Editing a minibinder against a phosphopantetheine-binding protein

The starting design is a 92-residue minibinder that sets three helices against a phosphopantetheine-binding protein from Aquimarina algiphila, possibly one domain of it. Every structure and outcome here is computed, not measured.

Target sequence: ESELVSIWEEVLGREGIGVKDDFFELGGHSLKVLLVIQTLQQRMNVKISLVQFFNNSTIENLTEIIKSISHKEEDISKLKGKKRIVL

Starting design: SEAERLVVVGQLSLLTVAIKTLLEMVANSDDIPKRFRFVRLAKNDLKEFRDILKNNAHKLRSSDRRYFYGKQRLAKRLIDQALASVEAAAAQ

Modelled complex:
Amino acid sequence: ESELVSIWEEVLGREGIGVKDDFFELGGHSLKVLLVIQTLQQRMNVKISLVQFFNNSTIENLTEIIKSISHKEEDISKLKGKKRIVL
Amino acid sequence: SEAERLVVVGQLSLLTVAIKTLLEMVANSDDIPKRFRFVRLAKNDLKEFRDILKNNAHKLRSSDRRYFYGKQRLAKRLIDQALASVEAAAAQ
């Protein structure tokens, strides 16, 4: 949790982020999400997908995801055989 | 400069991927509150996309501008359609 708080403070340019605060309500957007994901991979060797982040956008929730999938990749396979958006 | 151009192209391309991902999550979820939230996040990303494109158009080639303005228009249409779909589902 403390490592993730530090990363979020760096990316959002804020201090005093609580574990229940929502990334997007603190001024986050998807470019900043991608910076967090990149930093997590670099500093913690953890891969988090955009889907996982969008579903788990608090420190508390994202920490639980990180603990459960430290060595696991999953989100792309969940979209197989589902509706796709051409953009 | 070319370096400045590549930063802008990268940012717009990443936002395109993020909006696509959010719209796919809207299409593949059955949780109405989540679908509204994902539409809202996609709209926020489109706003950021629009601001970046507007403020940095001078750093882009003409072909880049045509490409990304096209993406902007398509994204807006798809987001509007997604919102309408979620509103219709919520009204049932």

Binder helix 1 covers the target's hydrophobic Leu31, Leu34, Leu50, Val51 and Phe54. Helix 2 adds polar contacts with target Asp22, Ser30 and Ser57. The target's tail, Lys82 to Leu87, runs along helix 1 and ends against helix 3. Each trial edits the parent sequence, meaning the best binder so far.

Problem 1. Binder Leu15 rests on target Leu31, and binder Lys71 hydrogen-bonds to the backbone of target Leu87. True or false: L15A+K71Q weakens predicted binding.

Solution. True, predicted binding weakens. Binder Ala15 only grazes target Leu31, Gln71 has no lasting contact, and neighboring binder residues lose packing too. Both shorter side chains may lack the necessary reach.

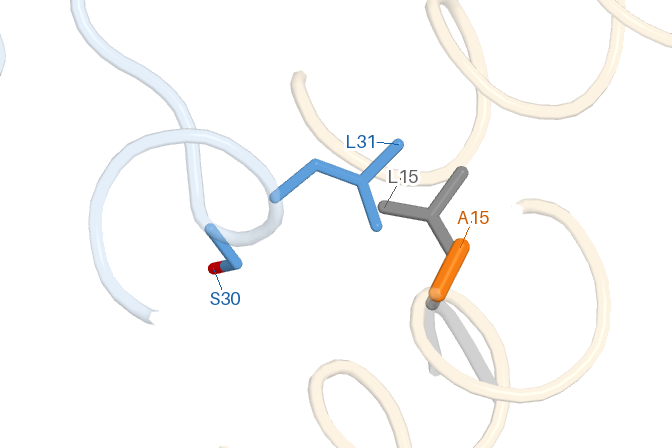
L15A near target Ser30 and Leu31, with the old side chain gray, the new one orange and target residues blue. These views use one predicted model apiece and draw its polar contacts as dashes; some don't hold up in repeat predictions, and the text doesn't count them.

Problem 2. Binder Leu22 and Met25 both touch target Phe54, and the methionine also meets target Val51. Does L22S+M25Y gain or lose affinity?

Solution. It loses a great deal of predicted affinity, and the complex cannot be modelled reliably. A small polar group and a bulky ring may together spoil the hydrophobic fit around target Phe54.

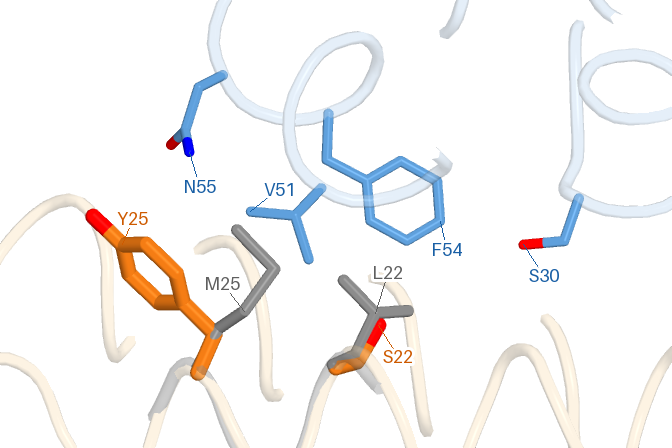
L22S+M25Y with target Val51, Phe54 and Asn55.

Problem 3. Binder Ala18 lightly brushes target Ser30, Leu50 and Phe54, while binder Asp45 hydrogen-bonds to that serine's side chain and backbone. Claim: A18R+D45N and the parent sequence bind about equally. True or false?

Solution. False; the variant is predicted to bind far worse. Its placement is uncertain, but arginine plausibly overfills the space that alanine occupies.

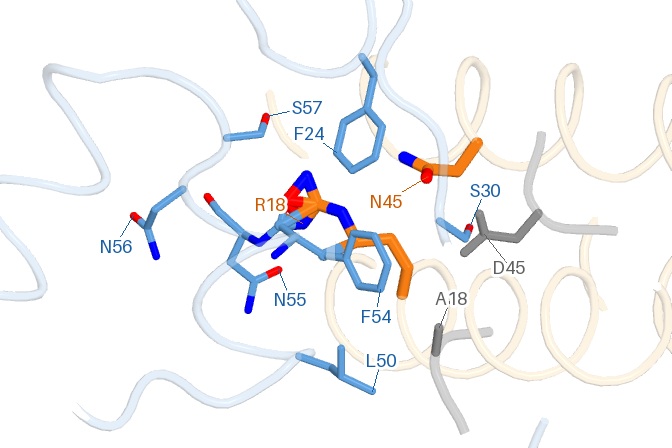
A18R+D45N with target Ser30, Leu50 and Phe54.

Problem 4. Binder Leu22 meets target Phe54. Binder Glu24 lies against target Arg84 and Ile85, hydrogen-bonding to the latter's backbone. Does L22Y+E24W enhance binding?

Solution. No, it sharply reduces predicted binding. No dependable arrangement emerges, so crowding by the two aromatic rings is only a guess.

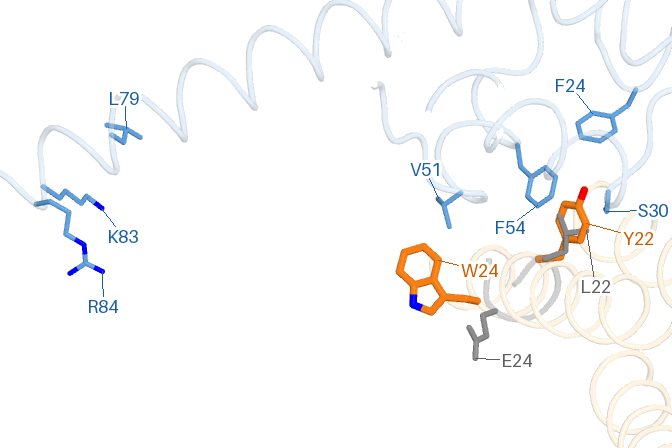
L22Y+E24W with target Phe54, Lys83 and Arg84.

Problem 5. Binder Ala27 touches target Lys83, and binder Asp45 hydrogen-bonds to target Ser30. Predict the consequence of A27L+D45S for target engagement.

Solution. Probably no change, and the edits are not kept. Binder Leu27 additionally reaches target Ile85, while binder Ser45 bonds to target Ser30 but not its backbone. Binder Glu48 now bonds to that backbone and target His29, and binder Glu24 forms a salt bridge with target Arg84. Gains and losses may cancel.

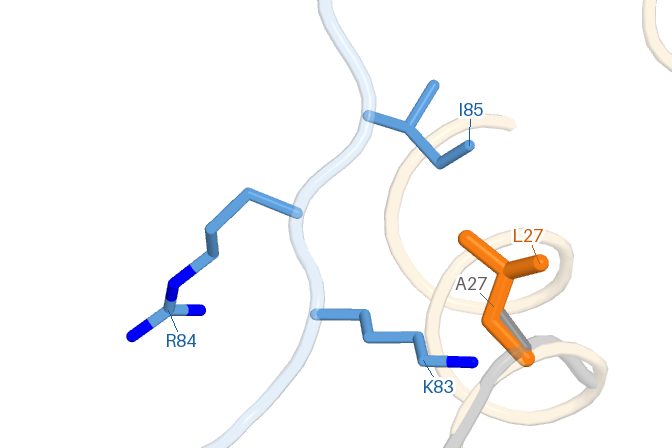
A27L with target Lys83, Arg84 and Ile85.

Problem 6. Binder Leu14 contacts target Leu31 and Leu34, and binder Lys20 lies along target Ile85 and Leu87. Is the design a worse binder after L14F+K20L?

Solution. Yes, it is expected to bind worse. Binder Phe14 adds target Ser30 and Leu50 to its contacts, but binder Leu20 lets go of the tail, and Thr16, Ile19 and Leu23 lose packing there. The looser tail is a likely cause.

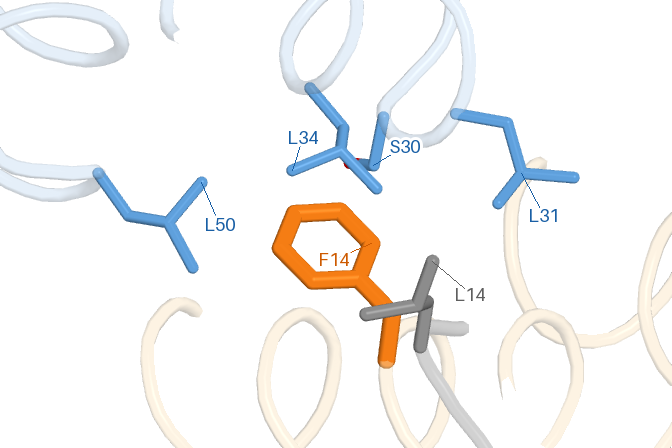
L14F with target Ser30, Leu31, Leu34 and Leu50.

Problem 7. Binder Glu24 holds target Arg84 and Ile85, and binder Met25 covers target Val51 and Phe54. True or false: E24W+M25L makes a weaker binder.

Solution. True, modelled binding is weaker. Binder Leu25 keeps both partners, but Trp24 makes no steady contact, and other helix 1 contacts with the tail disappear. Tryptophan's side chain cannot accept a hydrogen bond as glutamate's does, which may release the tail.

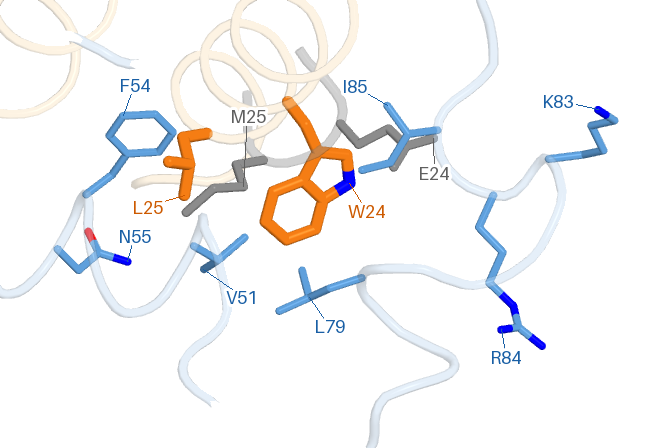
E24W+M25L with target Val51, Phe54, Arg84 and Ile85.

Problem 8. Binder Ala18 sits just within reach of target Ser30, Leu50 and Phe54, and binder Glu24 bonds to the backbone of target Ile85. Say whether A18V+E24Y gains or loses affinity.

Solution. Predicted affinity falls steeply. Binder Val18 packs against all three neighbors and target Leu34, but binder Tyr24 leaves the tail, and Thr16, Ile19 and Lys20 lose contacts there. Extra central packing apparently cannot replace that grip.

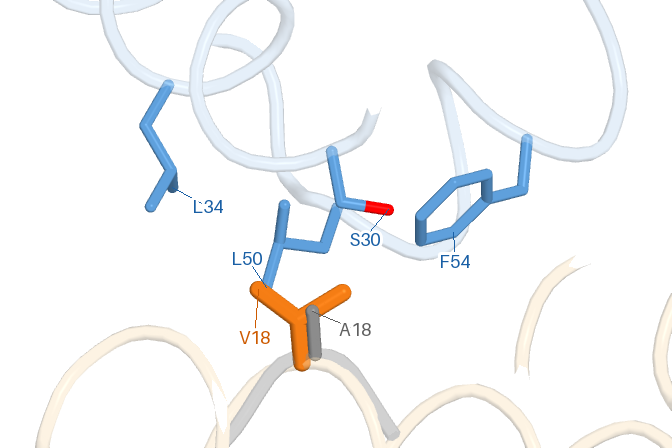
A18V with target Ser30, Leu34, Leu50 and Phe54.

Problem 9. On binder helix 2, Asp45 bonds to target Ser30 and Glu48 leans on target His29. Claim: D45N+E48N binds about as well as the parent sequence. True or false?

Solution. False; computed binding is much worse. Binder Asn45 retains a hydrogen bond to target Ser30 but loses the backbone bond, and binder Asn48 scarcely reaches target His29. A neutral amide may be a poorer partner for that backbone than a carboxylate.

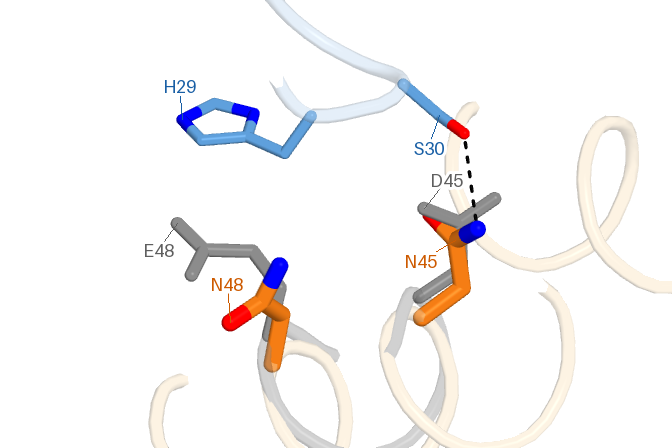
D45N+E48N with target His29 and Ser30.

Problem 10. Binder Leu22 sits against target Phe54, and binder Asp45 against target Ser30. Does L22F+D45S enhance binding?

Solution. No, predicted binding drops greatly, leaving no trustworthy model of the complex. Since D45S is tolerated alongside A27L, suspicion falls on phenylalanine being too bulky at position 22.

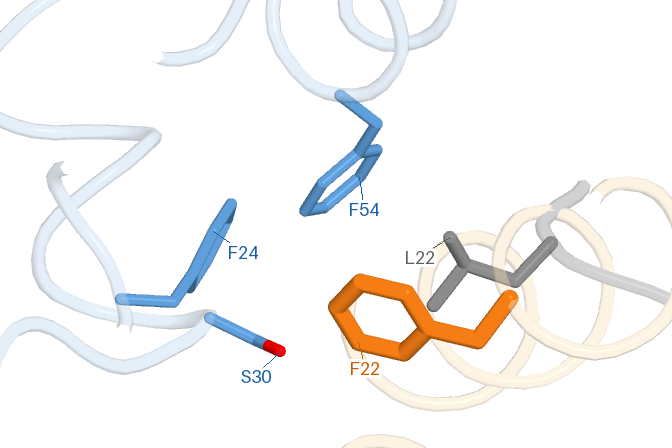
L22F with target Phe24, Ser30 and Phe54.

Problem 11. Binder Leu14 touches target Leu31 and Leu34, and binder Leu41, on helix 2, touches target Phe24. Predict how L14D+L41I affects engagement.

Solution. Probably stronger engagement, by the prediction, and this becomes the parent sequence. Binder Asp14 keeps only target Leu34, while binder Ile41 still meets target Phe24. The contacts do not explain the gain, and neither edit can be credited alone.

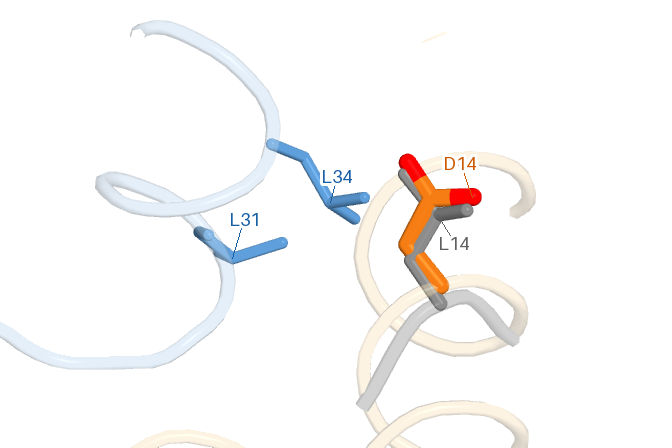
L14D with target Leu31 and Leu34.

Problem 12. Binder Leu15 contacts target Leu31, and binder Met25 spans target Val51 and Phe54. Is L15I+M25V a worse binder than the parent sequence?

Solution. Yes, it is predicted to bind worse. Binder Ile15 keeps its partner, but Val25 loses both. Valine is probably too short, and a new salt bridge from binder Glu24 to target Arg84 seems not to compensate.

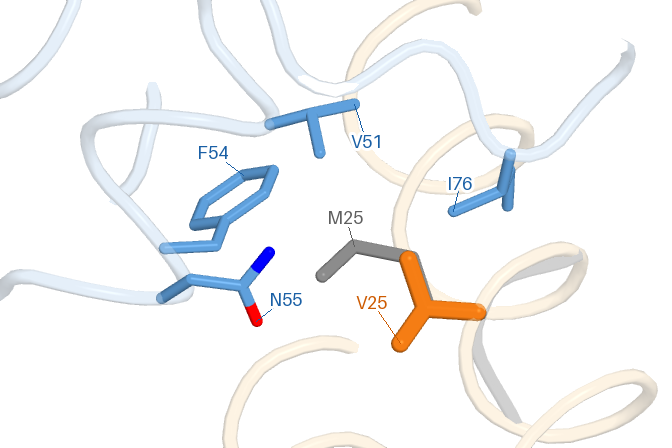
M25V with target Val51, Phe54 and Asn55.

Problem 13. Binder Ala18 skims target Ser30, Leu50 and Phe54, and binder Asp45 bonds to that serine. True or false: A18E+D45Y weakens binding.

Solution. True, predicted binding is far weaker, with no reliable placement. Burying a charge beside hydrophobic residues could be costly, as could replacing a compact hydrogen-bond acceptor with a large ring.

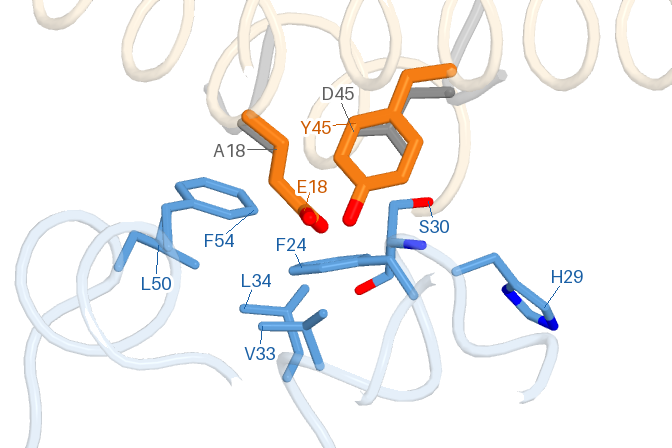
A18E+D45Y with target His29, Ser30, Leu50 and Phe54.

Problem 14. Binder Val7, on helix 1, and Tyr69, on helix 3, have no regular contact with the target. Does V7T+Y69E gain or lose affinity?

Solution. Neither; predicted affinity is about the same, and the parent sequence stays. The new residues also remain off the interface, which likely explains the tolerance.

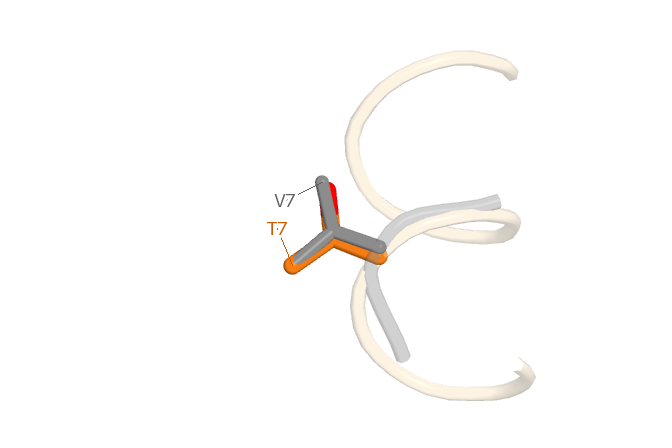
V7T, with no target residue near enough to draw.

Problem 15. Binder Asp14 touches target Leu34, and binder Thr21 touches target Phe54. Claim: D14Y+T21A and the parent sequence bind about equally. True or false?

Solution. False; modelled binding is worse. Binder Tyr14 spreads over target Ser30, Leu31, Leu34 and Leu50, but binder Ala21 hardly reaches target Phe54, and binder Leu78 loses target Leu87. Either the ring or the lost packing could be responsible.

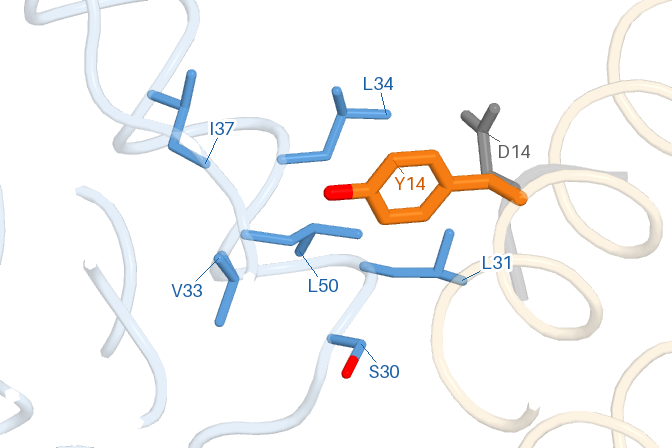
D14Y with target Ser30, Leu31, Leu34 and Leu50.

Problem 16. Binder Arg37, on helix 2, forms a salt bridge with target Asp22 and hydrogen-bonds to target Ser57 and the Phe54 backbone. Binder Glu48 rests on target His29. Does R37K+E48V enhance binding?

Solution. Yes, it enhances predicted binding, and both edits join the parent sequence. Binder Lys37 keeps the salt bridge and the serine bond but drops the backbone bond. Binder Val48 still meets target His29, and binder Ile41 gains target Phe54. Helix 2 may settle more snugly, though the two edits' shares are unknown.

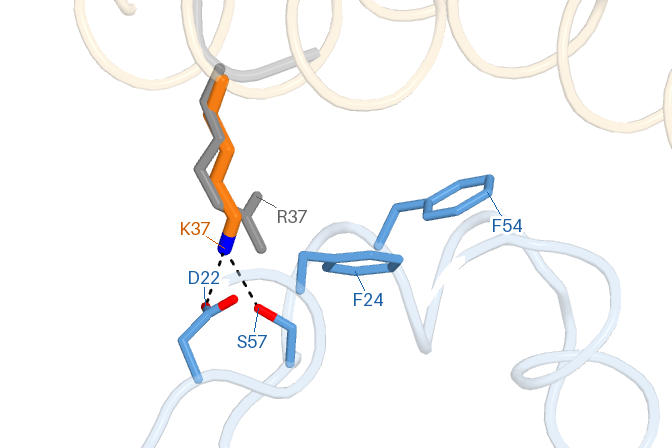
R37K with target Asp22, Phe24, Phe54 and Ser57.

Problem 17. Binder Leu15 and Leu22 lie against target Leu31 and Phe54, respectively. Predict the consequence of L15T+L22S for engagement.

Solution. Weaker engagement is expected. Both new residues only brush their partners, although binder Lys37 gains a bond to the backbone of target Phe54. Small polar side chains likely cover these hydrophobic surfaces poorly.

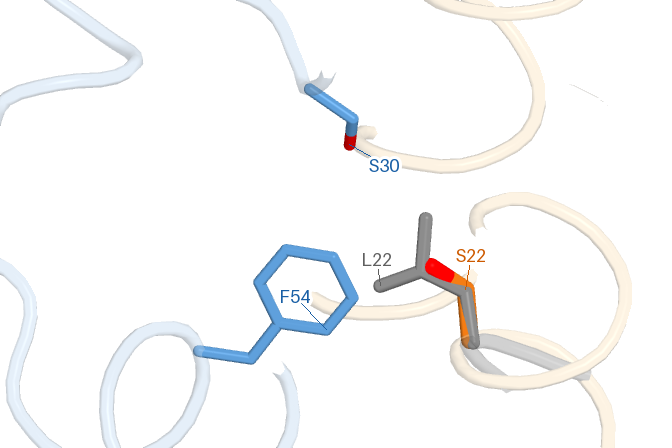
L22S with target Ser30 and Phe54.

Problem 18. Binder Thr21 contacts target Phe54, and binder Leu74, on helix 3, contacts target Leu87. Is the design a worse binder after T21Y+L74E?

Solution. Yes, predicted binding is worse. Binder Tyr21 shifts to target Leu50 and Val51, while binder Glu74, Thr16, Ile19 and Lys20 all lose target Leu87. A charge probably disrupts the hydrophobic pocket around that terminal leucine.

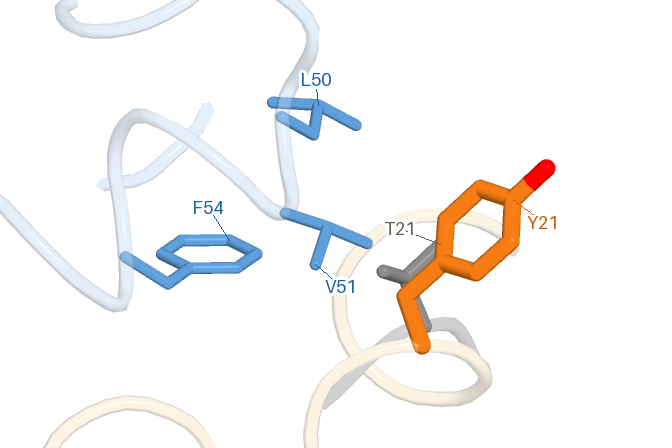
T21Y with target Leu50, Val51 and Phe54.

The best design overall carries L14D+R37K+L41I+E48V, from trials 11 and 16. It is predicted to bind far better than the start, with a confidently modelled interface.

Final design: SEAERLVVVGQLSDLTVAIKTLLEMVANSDDIPKRFKFVRIAKNDLKVFRDILKNNAHKLRSSDRRYFYGKQRLAKRLIDQALASVEAAAAQ

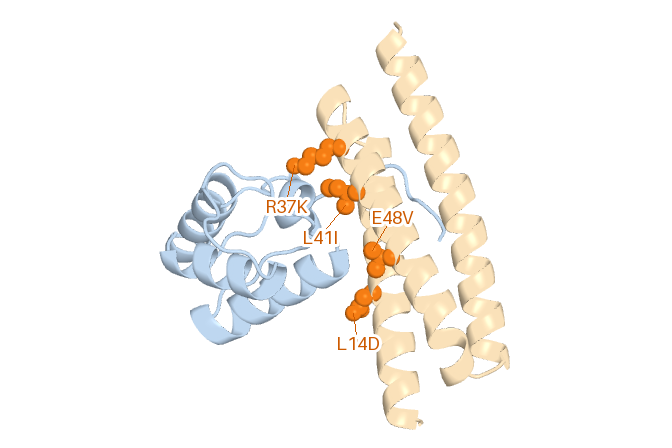
The final complex, with the target pale blue, the binder pale orange and side chains that differ from the start as orange spheres.

Because all edits come in pairs, preferences at single positions are inferences. Over the target's hydrophobic face, the predictions favor binder Leu15 against target Leu31, and binder Thr21, Leu22, Met25, Phe38 and Ile41 around target Phe54. Position 18 fares best as a small alanine. Aspartate at 14, alongside Ile41, fares better than the variants with aromatic rings there, despite their wider contacts.

The predictions also favor a held tail, with binder Glu24, Asn28 and Lys71 hydrogen-bonding to its backbone, Lys20 lying alongside, and hydrophobic Ile19, Leu74 and Leu78 around target Leu87. On helix 2, they favor Lys37 pairing with target Asp22, Asp45 bonding to target Ser30, and Val48 against target His29. They disfavor long charged residues at 18, serine or aromatics at 22, aromatics at 24, asparagine or tyrosine at 45, short side chains at 15 and 25, and a negative charge at 74.